The target is 2-amino-4-hydroxy-6-hydroxymethyldihydropteridine diphosphokinase from Actinomycetota, an enzyme of folate biosynthesis. Every structure and every binding effect described here is computed; none has been measured.

Target sequence: MSAPRRAYLGLGSNEGDRLVLLQDAIDGLGATPGVKVADVSPVYETEPVGGPPQGEYLNAVVAVDTTLSPRDLLDVAKRLEGDAGRDPAGERWGPRPLDIDIVLVGHELVNEPDLVVPHERLFERHFVLAPLADLDPALAVVPRGGWRGVERTTLLLSLPATQ

The starting binder is a helical miniprotein of 91 residues: QEKIDAKLPNEQFWRFLFFMNRLMAEFLNENPDADEEDEEELQEIMRKYMKKARKAVKKAKTPKELEKALAKIYKEIPEDMDELKEEIKKQ

Backbone model:
């Protein structure tokens, strides 16, 4: 059995009860065999960039200790995203109110069509870099005054109650 | 297969990512008059070099090949950033 390694997952939501959706994702991660939630970042409110008009995002980053591969973590992320987007009527193509991104998995470099870790544009994803820097300043740096359009909130997320 | 320490190539690329993030943060700290257009231009510069770094990761067969390719990129970035700094001073 390989030792657990540190991974970071980005969480985002811009629809519905955004904070509850982020907390549900954290709880879902904690309930996943092979995943232990080690820390959660402050919550940021961020402006959407480009595309159709949409509400502001809440973003956070979660530190996990895991024995899962990056592919297995992606499968978990996709399941949790699907659970959050499920219409009680069973529609499969509704909006996705929750985004879970794989930011870092140990020191792995993964470059597959549907899985790129670290994300190829991580350096410009300020909504990831800010909360990542809160969890580990050796991984990311924030300019004085923060990134444009990325504002720290007073909203709080908690570690899973059980895991 | 020989046990190649995958950490060495990954660590070189990760250090490059952190370097890019640090450069952006330091640039903005040093240039508080930068507007959104200036920030987008900075991001375009970083995209240019991230693309080069990703190609280097795909092509490199050894850690030394990746180190050499990244060293070239480290040397080139300051020139592009100096040009942007001069543009901001004219605002």
């Amino acid at each position: 059995m390989s030792a657990p390694r540190r991974a970071y997952l980005g969480l985002g939501s811009n629809e519905g009860d955004r904070l509850v959706l982020l907390q549900d994702a954290i709880d879902g991660l904690g309930a996943t065999p092979g995943v232990k939630v080690a820390d959660v970042s402050p919550v940021y409110e961020t402006e959407p960039v480009g595309g159709p008009p949409q509400g502001e995002y809440l973003n956070a980053v979660v530190a996990v200790d895991t024995t899962l591969s990056p592919r297995d973590l992606l499968d978990v992320a996709k399941r949790l995203e699907g659970d959050a987007g499920r219409d009680p009527a069973g529609e499969r193509w509704g909006p996705r109110p929750l985004d879970i991104d794989i930011v870092l998995v140990g020191h792995e470099l993964v470059n597959e069509p549907d899985l790129v870790v670290p994300h190829e544009r991580l350096f410009e994803r300020h909504f990831v870099l800010a909360p990542l820097a809160d969890l580990d300043p050796a991984l990311a740096v924030v300019p004085r005054g923060g990134w444009r359009g990325v504002e720290r909130t007073t909203l709080l997320l908690s570690l899973p109650a059980t895991q | 297969q020989e046990k190649i320490d995958a950490k060495l190539p990954n660590e070189q690329f990760w250090r490059f990512l952190f370097f890019m993030n640090r450069l952006m943060a330091e640039f903005l700290n040093e240039n508080p008059d930068a507007d959104e257009e200036d920030e987008e231009e900075l991001q375009e510069i970083m995209r240019k070099y991230m693309k080069k770094a990703r190609k280097a990761v795909k092509k490199a067969k050894t850690p030394k090949e990746l180190e050499k390719a990244l060293a070239k990129i480290y040397k080139e970035i300051p020139e592009d950033m100096d040009e942007l700094k001069e543009e901001i001073k004219k605002q």

Two binder helices cover the site. Helix 1 starts near the target's His107 and Leu109, where the binder's Asn10, Glu11, Phe13 and Trp14 sit. It then crosses a nonpolar stretch, Ala138 to Val141, beneath Phe18 and Asn21, and ends with Leu28 and Asn29 beside Pro143 and Arg144. Helix 2 lays Met46 and Met50 on the target's Phe123, with charged residues around them: Glu39 pairs with Arg148, and Arg47 with Glu124. Each variant below changes three binder residues of the working design, meaning the best one so far.

The first variant carries Phe13→Met, Met46→Phe and Met50→Pro. In the starting design Phe13 rests on Leu109, while both methionines cover Phe123. Affinity after these mutations is predicted to stand far below that of the working design, which stays as it was. The model cannot place this variant reliably, so its new contacts can't be read. One possible reason is Pro50, since proline fits poorly inside a helix, but the three changes are not separated.

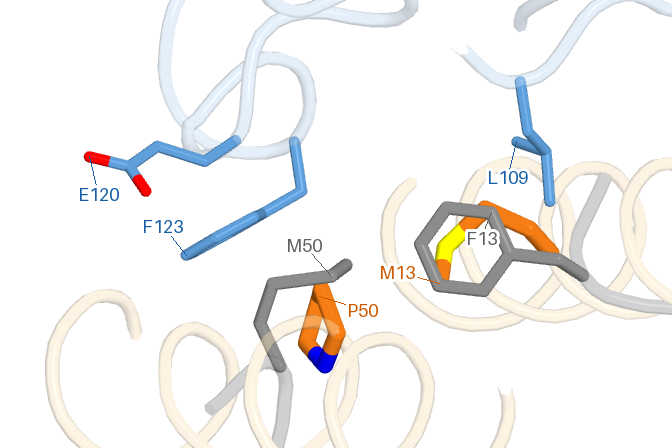
Met50→Pro and Phe13→Met laid onto the earlier design's pose, near the target's Leu109, Glu120 and Phe123, with old side chains gray, new ones orange and target residues blue. Only one of the repeated predictions is pictured each time, with dashes for its possible hydrogen bonds; the description keeps to bonds found in a majority of the models.

Next come Phe13→His, Asn21→Asp and Asn29→Ser, all on helix 1. Asn21 lies against Leu129, Ala140 and Val141, and its side chain hydrogen-bonds to the backbone of Val141. Asn29 does the same with the backbone of Arg144 and touches Pro143. With the three mutations in place, binding is predicted to be far weaker than for the working design, which is kept. Again no dependable pose emerges. Asp21 may be part of the trouble, because it would bring a negative charge to a largely nonpolar patch.

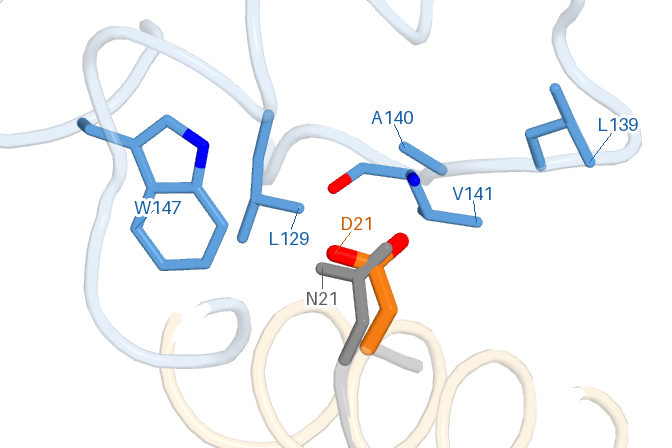
Asn21→Asp laid onto the earlier design's pose, near the target's Leu129, Leu139, Ala140, Val141 and Trp147.

Another variant combines Trp14→Phe, Asn21→Ser and Met24→Tyr. Trp14 lies against Leu104, Gly106, His107 and Pro118, and Met24 against Phe123. Binding-wise, this variant is predicted to be improved, and all three mutations are carried forward. Phe14 gives up Gly106 but reaches Leu109. Ser21 keeps the hydrogen bond to the backbone of Val141 and now touches Phe123. Tyr24 still covers Phe123, adds Trp147, and hydrogen-bonds to His126 and to the backbone of Phe123. A likely contributor is Tyr24, whose ring and hydroxyl offer both nonpolar and polar contact, though no variant tests it alone.

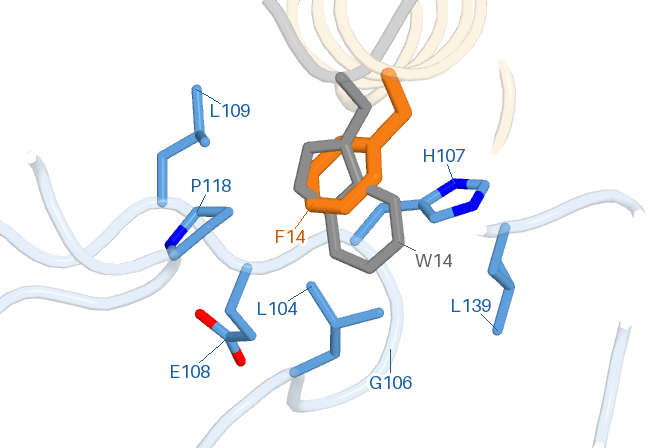
Trp14→Phe near the target's Leu104, Gly106, His107, Leu109 and Pro118.

From this new working design, a variant takes Phe14→Leu, Ser21→Trp and Gln43→Arg. Gln43, on helix 2, touches Glu124. The comment these mutations earn from the model is that they seem to hurt binding badly, so they are dropped. Leu14 keeps His107, Leu109 and Pro118 but loses Leu104. Trp21 spreads over Phe123, Leu122, Leu129 and Leu139, yet its hydrogen bond to Val141 is gone. Arg43 reaches both Phe123 and Glu124. The lost hydrogen bond may matter more than the added nonpolar contact, but the trio cannot show which change does the harm.

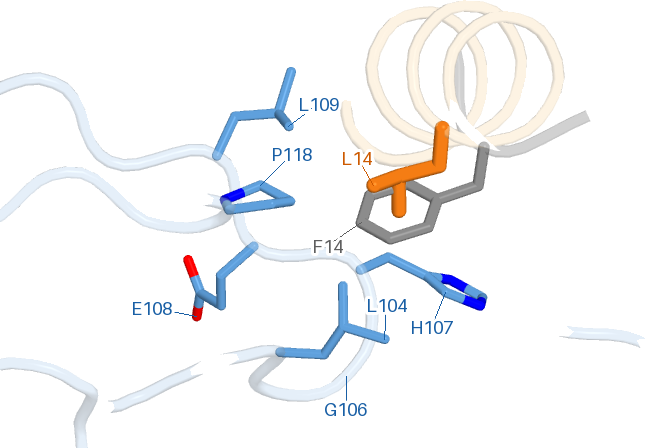
Phe14→Leu near the target's Leu104, His107, Leu109 and Pro118.

Phe18→Trp, Asn29→Pro and Gln43→Arg are tried together. Phe18 sits on Ala138, Leu139 and Val141; Asn29 hydrogen-bonds to Arg144 through both its side chain and its backbone. Engagement of the target by this variant is predicted to wane, and the working design stands. Trp18 retains only Leu139, and Arg43 still touches Glu124. Pro29 has little more than a graze against Pro143. The lost hydrogen bonds to Arg144 are a plausible cause, since proline has no polar side chain to replace them.

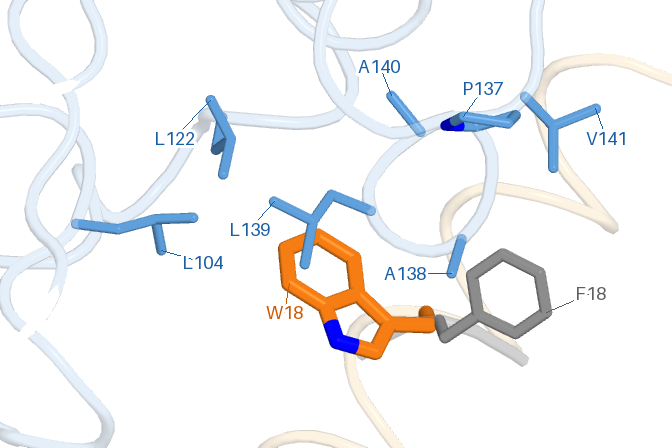
Phe18→Trp near the target's Ala138, Leu139, Ala140 and Val141.

The following variant has Ala34→Ile in the loop between the helices, Arg47→Ser on helix 2 and Lys85→Arg on helix 3. Ala34 and Lys85 have no lasting contact with the target here. Arg47 forms a salt bridge with Glu124 but also lies close to Arg121, which has the same charge. If these mutations are applied to the binder, the prediction is that binding will go up, and they join the working design. Ser47 only grazes Glu120, Arg121 and Glu124, while Ile34 hydrogen-bonds to Arg148 through its backbone. Arg85 still touches nothing. Relief from the like charges at Arg121 may outweigh the lost salt bridge, but the gain belongs to the trio.

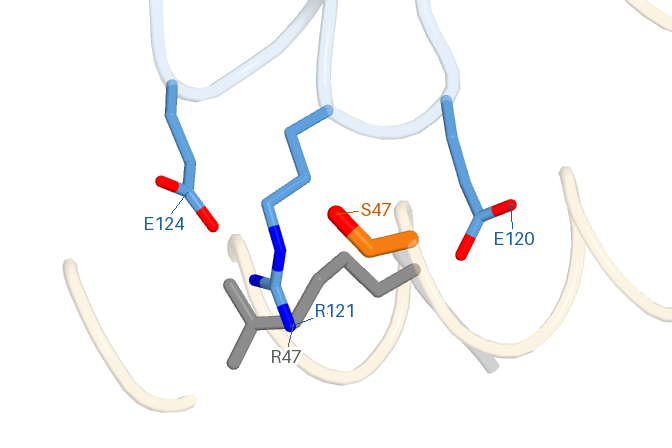
Arg47→Ser near the target's Glu120, Arg121 and Glu124.

Position 14 changes again in a variant with Phe14→Gly, Arg22→Met and Lys51→Arg. Phe14 now touches Leu104, His107 and Pro118, Arg22 lies on Val141, and Lys51 on Glu120. Affinity after these mutations is predicted to stand below that of the working design, which is retained. Gly14 makes no lasting contact and Met22 only skims Val141, whereas Arg51 gains a salt bridge with Glu120. The empty space left at position 14 is a reasonable explanation, as glycine has no side chain to fill it.

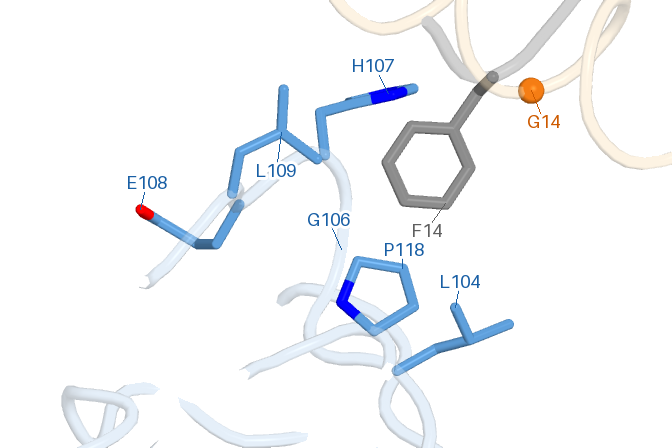
Phe14→Gly near the target's Leu104, His107, Leu109 and Pro118.

A further variant joins Phe14→Asn and Ser21→Ile with Val57→Trp, a helix 2 residue that rests on Leu109. Ser21's side chain currently hydrogen-bonds to the backbone of Leu139 and Val141. With these mutations in place, binding is predicted to be much weaker than for the working design, and none is kept. Asn14 hydrogen-bonds to His107 but leaves Leu104 and Pro118. Ile21 touches Phe123 and Leu139 without any hydrogen bond, and Trp57 still meets Leu109. Polar Asn14 is probably a poor substitute for an aromatic ring beside nonpolar residues, though Ile21 may contribute too.

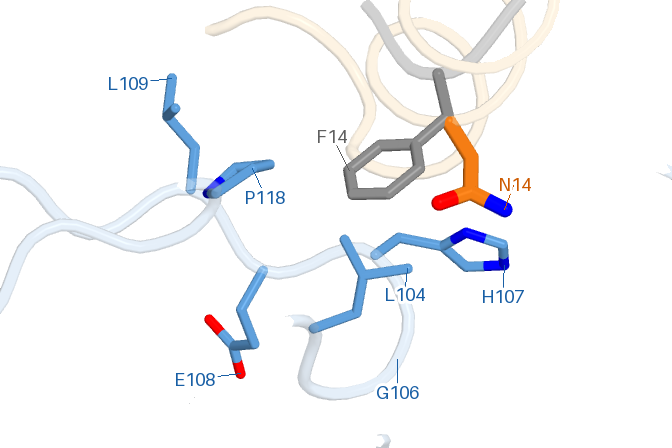
Phe14→Asn near the target's Leu104, His107, Leu109 and Pro118.

Glu11→Lys, Phe13→Tyr and Ala25→Asp form the next set. Glu11 hydrogen-bonds to His107, Phe13 covers Leu109 and Pro118, and Ala25 nestles against Val141 and Pro143. Binding-wise, this variant is predicted to be severely impaired, and the working design is unchanged. Tyr13 holds both of its contacts. Lys11 still touches His107 but without the hydrogen bond, and Asp25 hydrogen-bonds to His126 while losing Val141. A charge at position 25, where the neighbors are mostly nonpolar, is one likely cost.

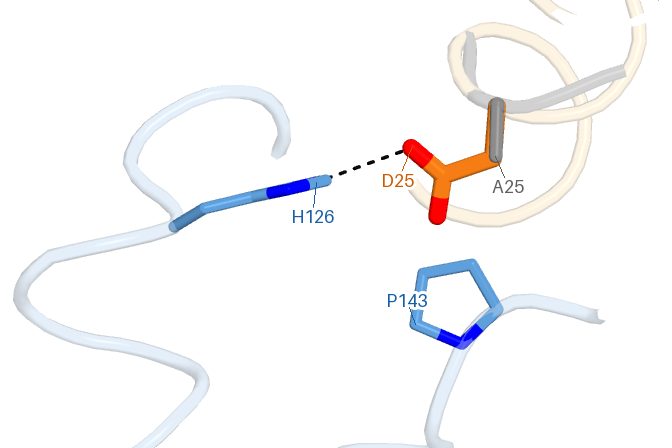
Ala25→Asp near the target's His126 and Pro143, with the old binder laid onto the new pose.

Now consider Leu17→Ile, Leu28→Glu and Glu44→Lys. Leu17 rests on Phe123, Leu28 on Pro143, and Glu44 makes a salt bridge with Arg121 despite the nearby negative charge of Glu124. The model's comment on this set is that it seems to hurt binding, so it goes no further. Ile17 just skims Leu122 and Phe123. Glu28 actually touches more, meeting both Pro143 and Trp147, while Lys44 has no lasting contact. The reversed charge at position 44 is a plausible culprit, because lysine cannot pair with Arg121.

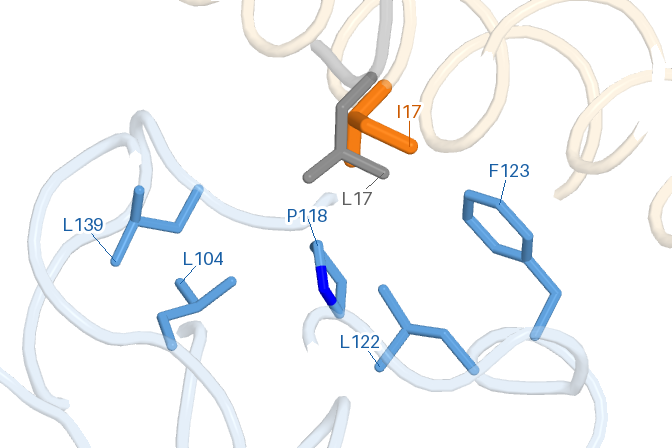
Leu17→Ile near the target's Leu104, Pro118, Leu122, Phe123 and Leu139.

One variant alters three separate spots with Phe18→Arg, Leu28→His and Glu39→Asp. Phe18 lies on Ala138 and Leu139, Leu28 on Pro143, and Glu39 holds its salt bridge with Arg148. Engagement of the target is predicted to persist essentially unchanged, so the working design remains the reference. Arg18 keeps both neighbors, perhaps because its long chain can cover them much as the ring did. His28 adds Trp147. Asp39 loses Arg148 altogether, and the contacts do not fully explain why that costs so little.

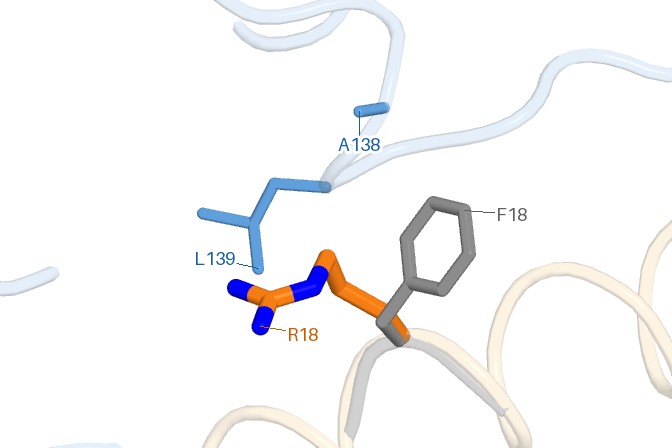
Phe18→Arg near the target's Ala138 and Leu139.

Ala25→Val, Gln43→Asn and Arg54→Asn come together next. Gln43 hydrogen-bonds to His126 and to the backbone of Phe123; Arg54 hydrogen-bonds to the backbone of Val117 and Pro118. If these mutations are applied to the binder, binding is expected to go down, and they are set aside. Val25 gains Val142 and Trp147 on top of Val141 and Pro143. Asn43, however, touches only Glu124, and Asn54 merely brushes Asn111. The shorter side chains probably cannot keep the hydrogen bonds on helix 2, which would outweigh the extra contact at position 25.

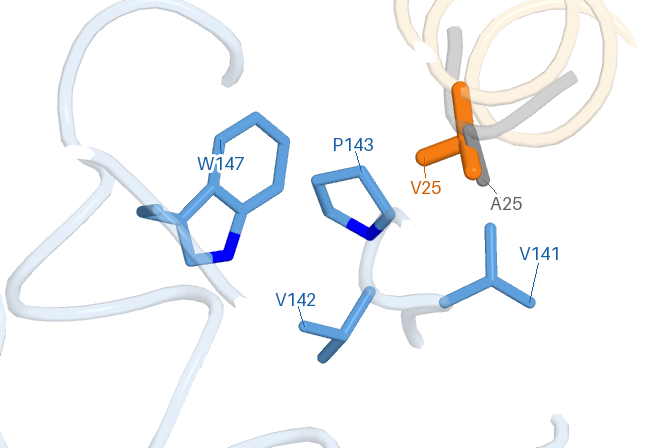
Ala25→Val near the target's Val141, Val142, Pro143 and Trp147.

At the start of helix 1, Asn10→Leu and Glu11→Asn are paired with Met50→Trp on helix 2. Asn10 hydrogen-bonds to the backbone of His107, Glu11 to its side chain, and Met50 covers Phe123. Affinity after these mutations is predicted to stand far below that of the working design, which is kept. Trp50 gains many contacts, including Pro118, Glu120 and Leu122, plus a hydrogen bond to the backbone of His119. Leu10 still touches His107, but Asn11 makes no lasting contact. Losing both hydrogen bonds to His107 may explain the drop, although the bulk of Trp50 is not ruled out.

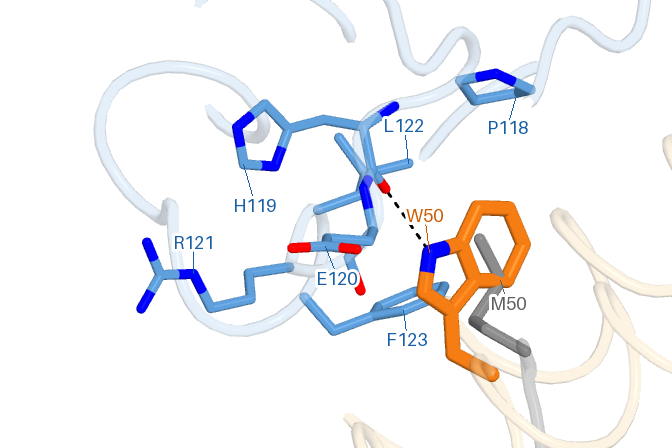
Met50→Trp near the target's Pro118, His119, Glu120, Leu122 and Phe123.

The next variant stays on helix 2, with Glu36→Asp, Ser47→Pro and Val57→Ala. Glu36 lies against Arg148, Ser47 skims its three charged neighbors, and Val57 rests on Leu109. With the mutations in place, binding is predicted to be weaker than for the working design, so they are not adopted. Asp36 gains a salt bridge with Arg148 and Pro47 settles on Arg121, but Ala57 scarcely meets Leu109. Alanine's smaller side chain may account for part of the loss; the set does not reveal how much.

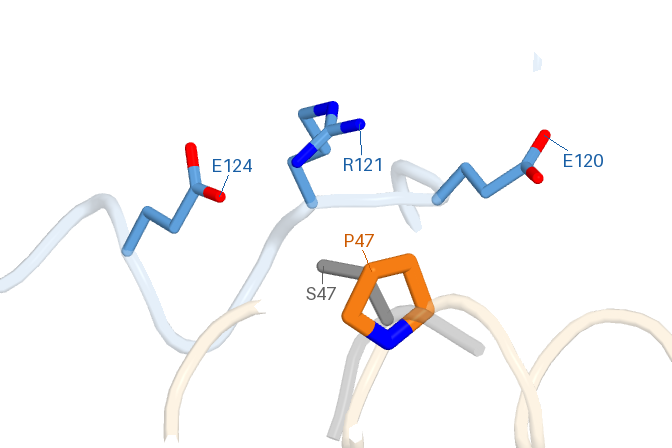
Ser47→Pro near the target's Glu120, Arg121 and Glu124.

Phe18→Pro, Asn29→Asp and Asp35→Ser make up another variant. Phe18 has its two nonpolar neighbors, Asn29 its hydrogen bonds to Arg144, and Asp35 a faint contact with Arg148. Binding-wise, this variant is predicted to be about unchanged, and the working design is not replaced. Pro18 keeps Leu139 only, and Ser35 loses Arg148. Asp29 keeps the side-chain hydrogen bond to the backbone of Arg144 and adds a salt bridge, an attraction of opposite charges that may offset the losses.

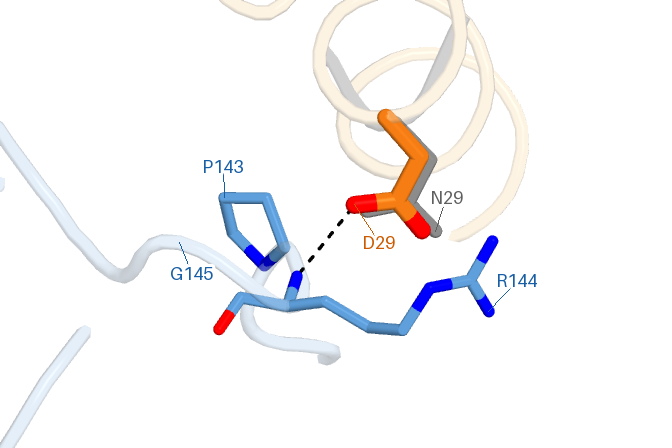
Asn29→Asp near the target's Pro143 and Arg144.

The overall best is therefore the working design with Trp14→Phe, Asn21→Ser, Met24→Tyr, Ala34→Ile, Arg47→Ser and Lys85→Arg, predicted to bind better than the start: QEKIDAKLPNEQFFRFLFFMSRLYAEFLNENPDIDEEDEEELQEIMSKYMKKARKAVKKAKTPKELEKALAKIYKEIPEDMDELREEIKKQ

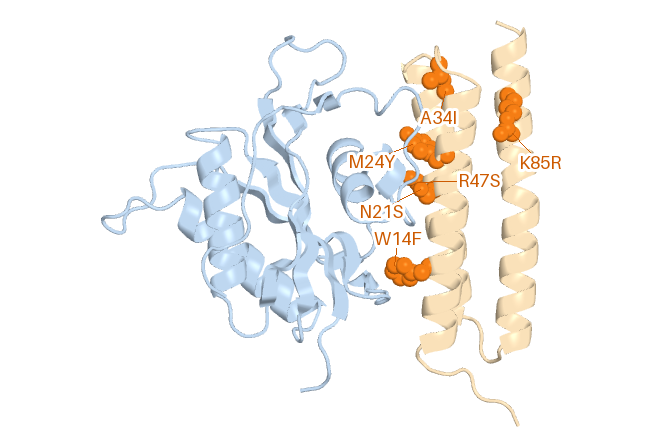
The whole final complex, target pale blue and binder pale orange, with the side chains that differ from the start as orange spheres.

What the predictions favor is a helix 1 with an aromatic residue at position 14, facing Leu104, His107 and Pro118. Leucine, glycine and asparagine there all belong to weaker variants, while phenylalanine's edge over tryptophan is not isolated. Position 21 favors a small, uncharged polar side chain that can hydrogen-bond to the backbone of Val141; aspartate, tryptophan and isoleucine all appear in much weaker sets. Tyrosine at 24 suits the mix of Phe123, Trp147 and His126. Alanine at 25 is the safest choice, and position 29 favors a polar or acidic partner for Arg144, though serine there came with a large loss in a mixed set. Asn10 and Glu11 are worth keeping for their hydrogen bonds to His107.

On helix 2, the predictions favor methionine at 50 on Phe123, glutamine at 43, arginine at 54 and valine at 57, each kept because the replacements tried came in weaker sets. Glu44 suits Arg121, whereas a positive charge at 47 may not. Positions 18 and 39 look more forgiving. The main things to avoid are a negative charge at 21 or 25, lost hydrogen bonds near His107, and proline at 29, 47 or 50, though proline at 18 was tolerated. Larger side chains that gain contacts are no guarantee either, as tryptophan at 21 and 50 suggests. Since mutations came in threes, these remain leads to test one at a time.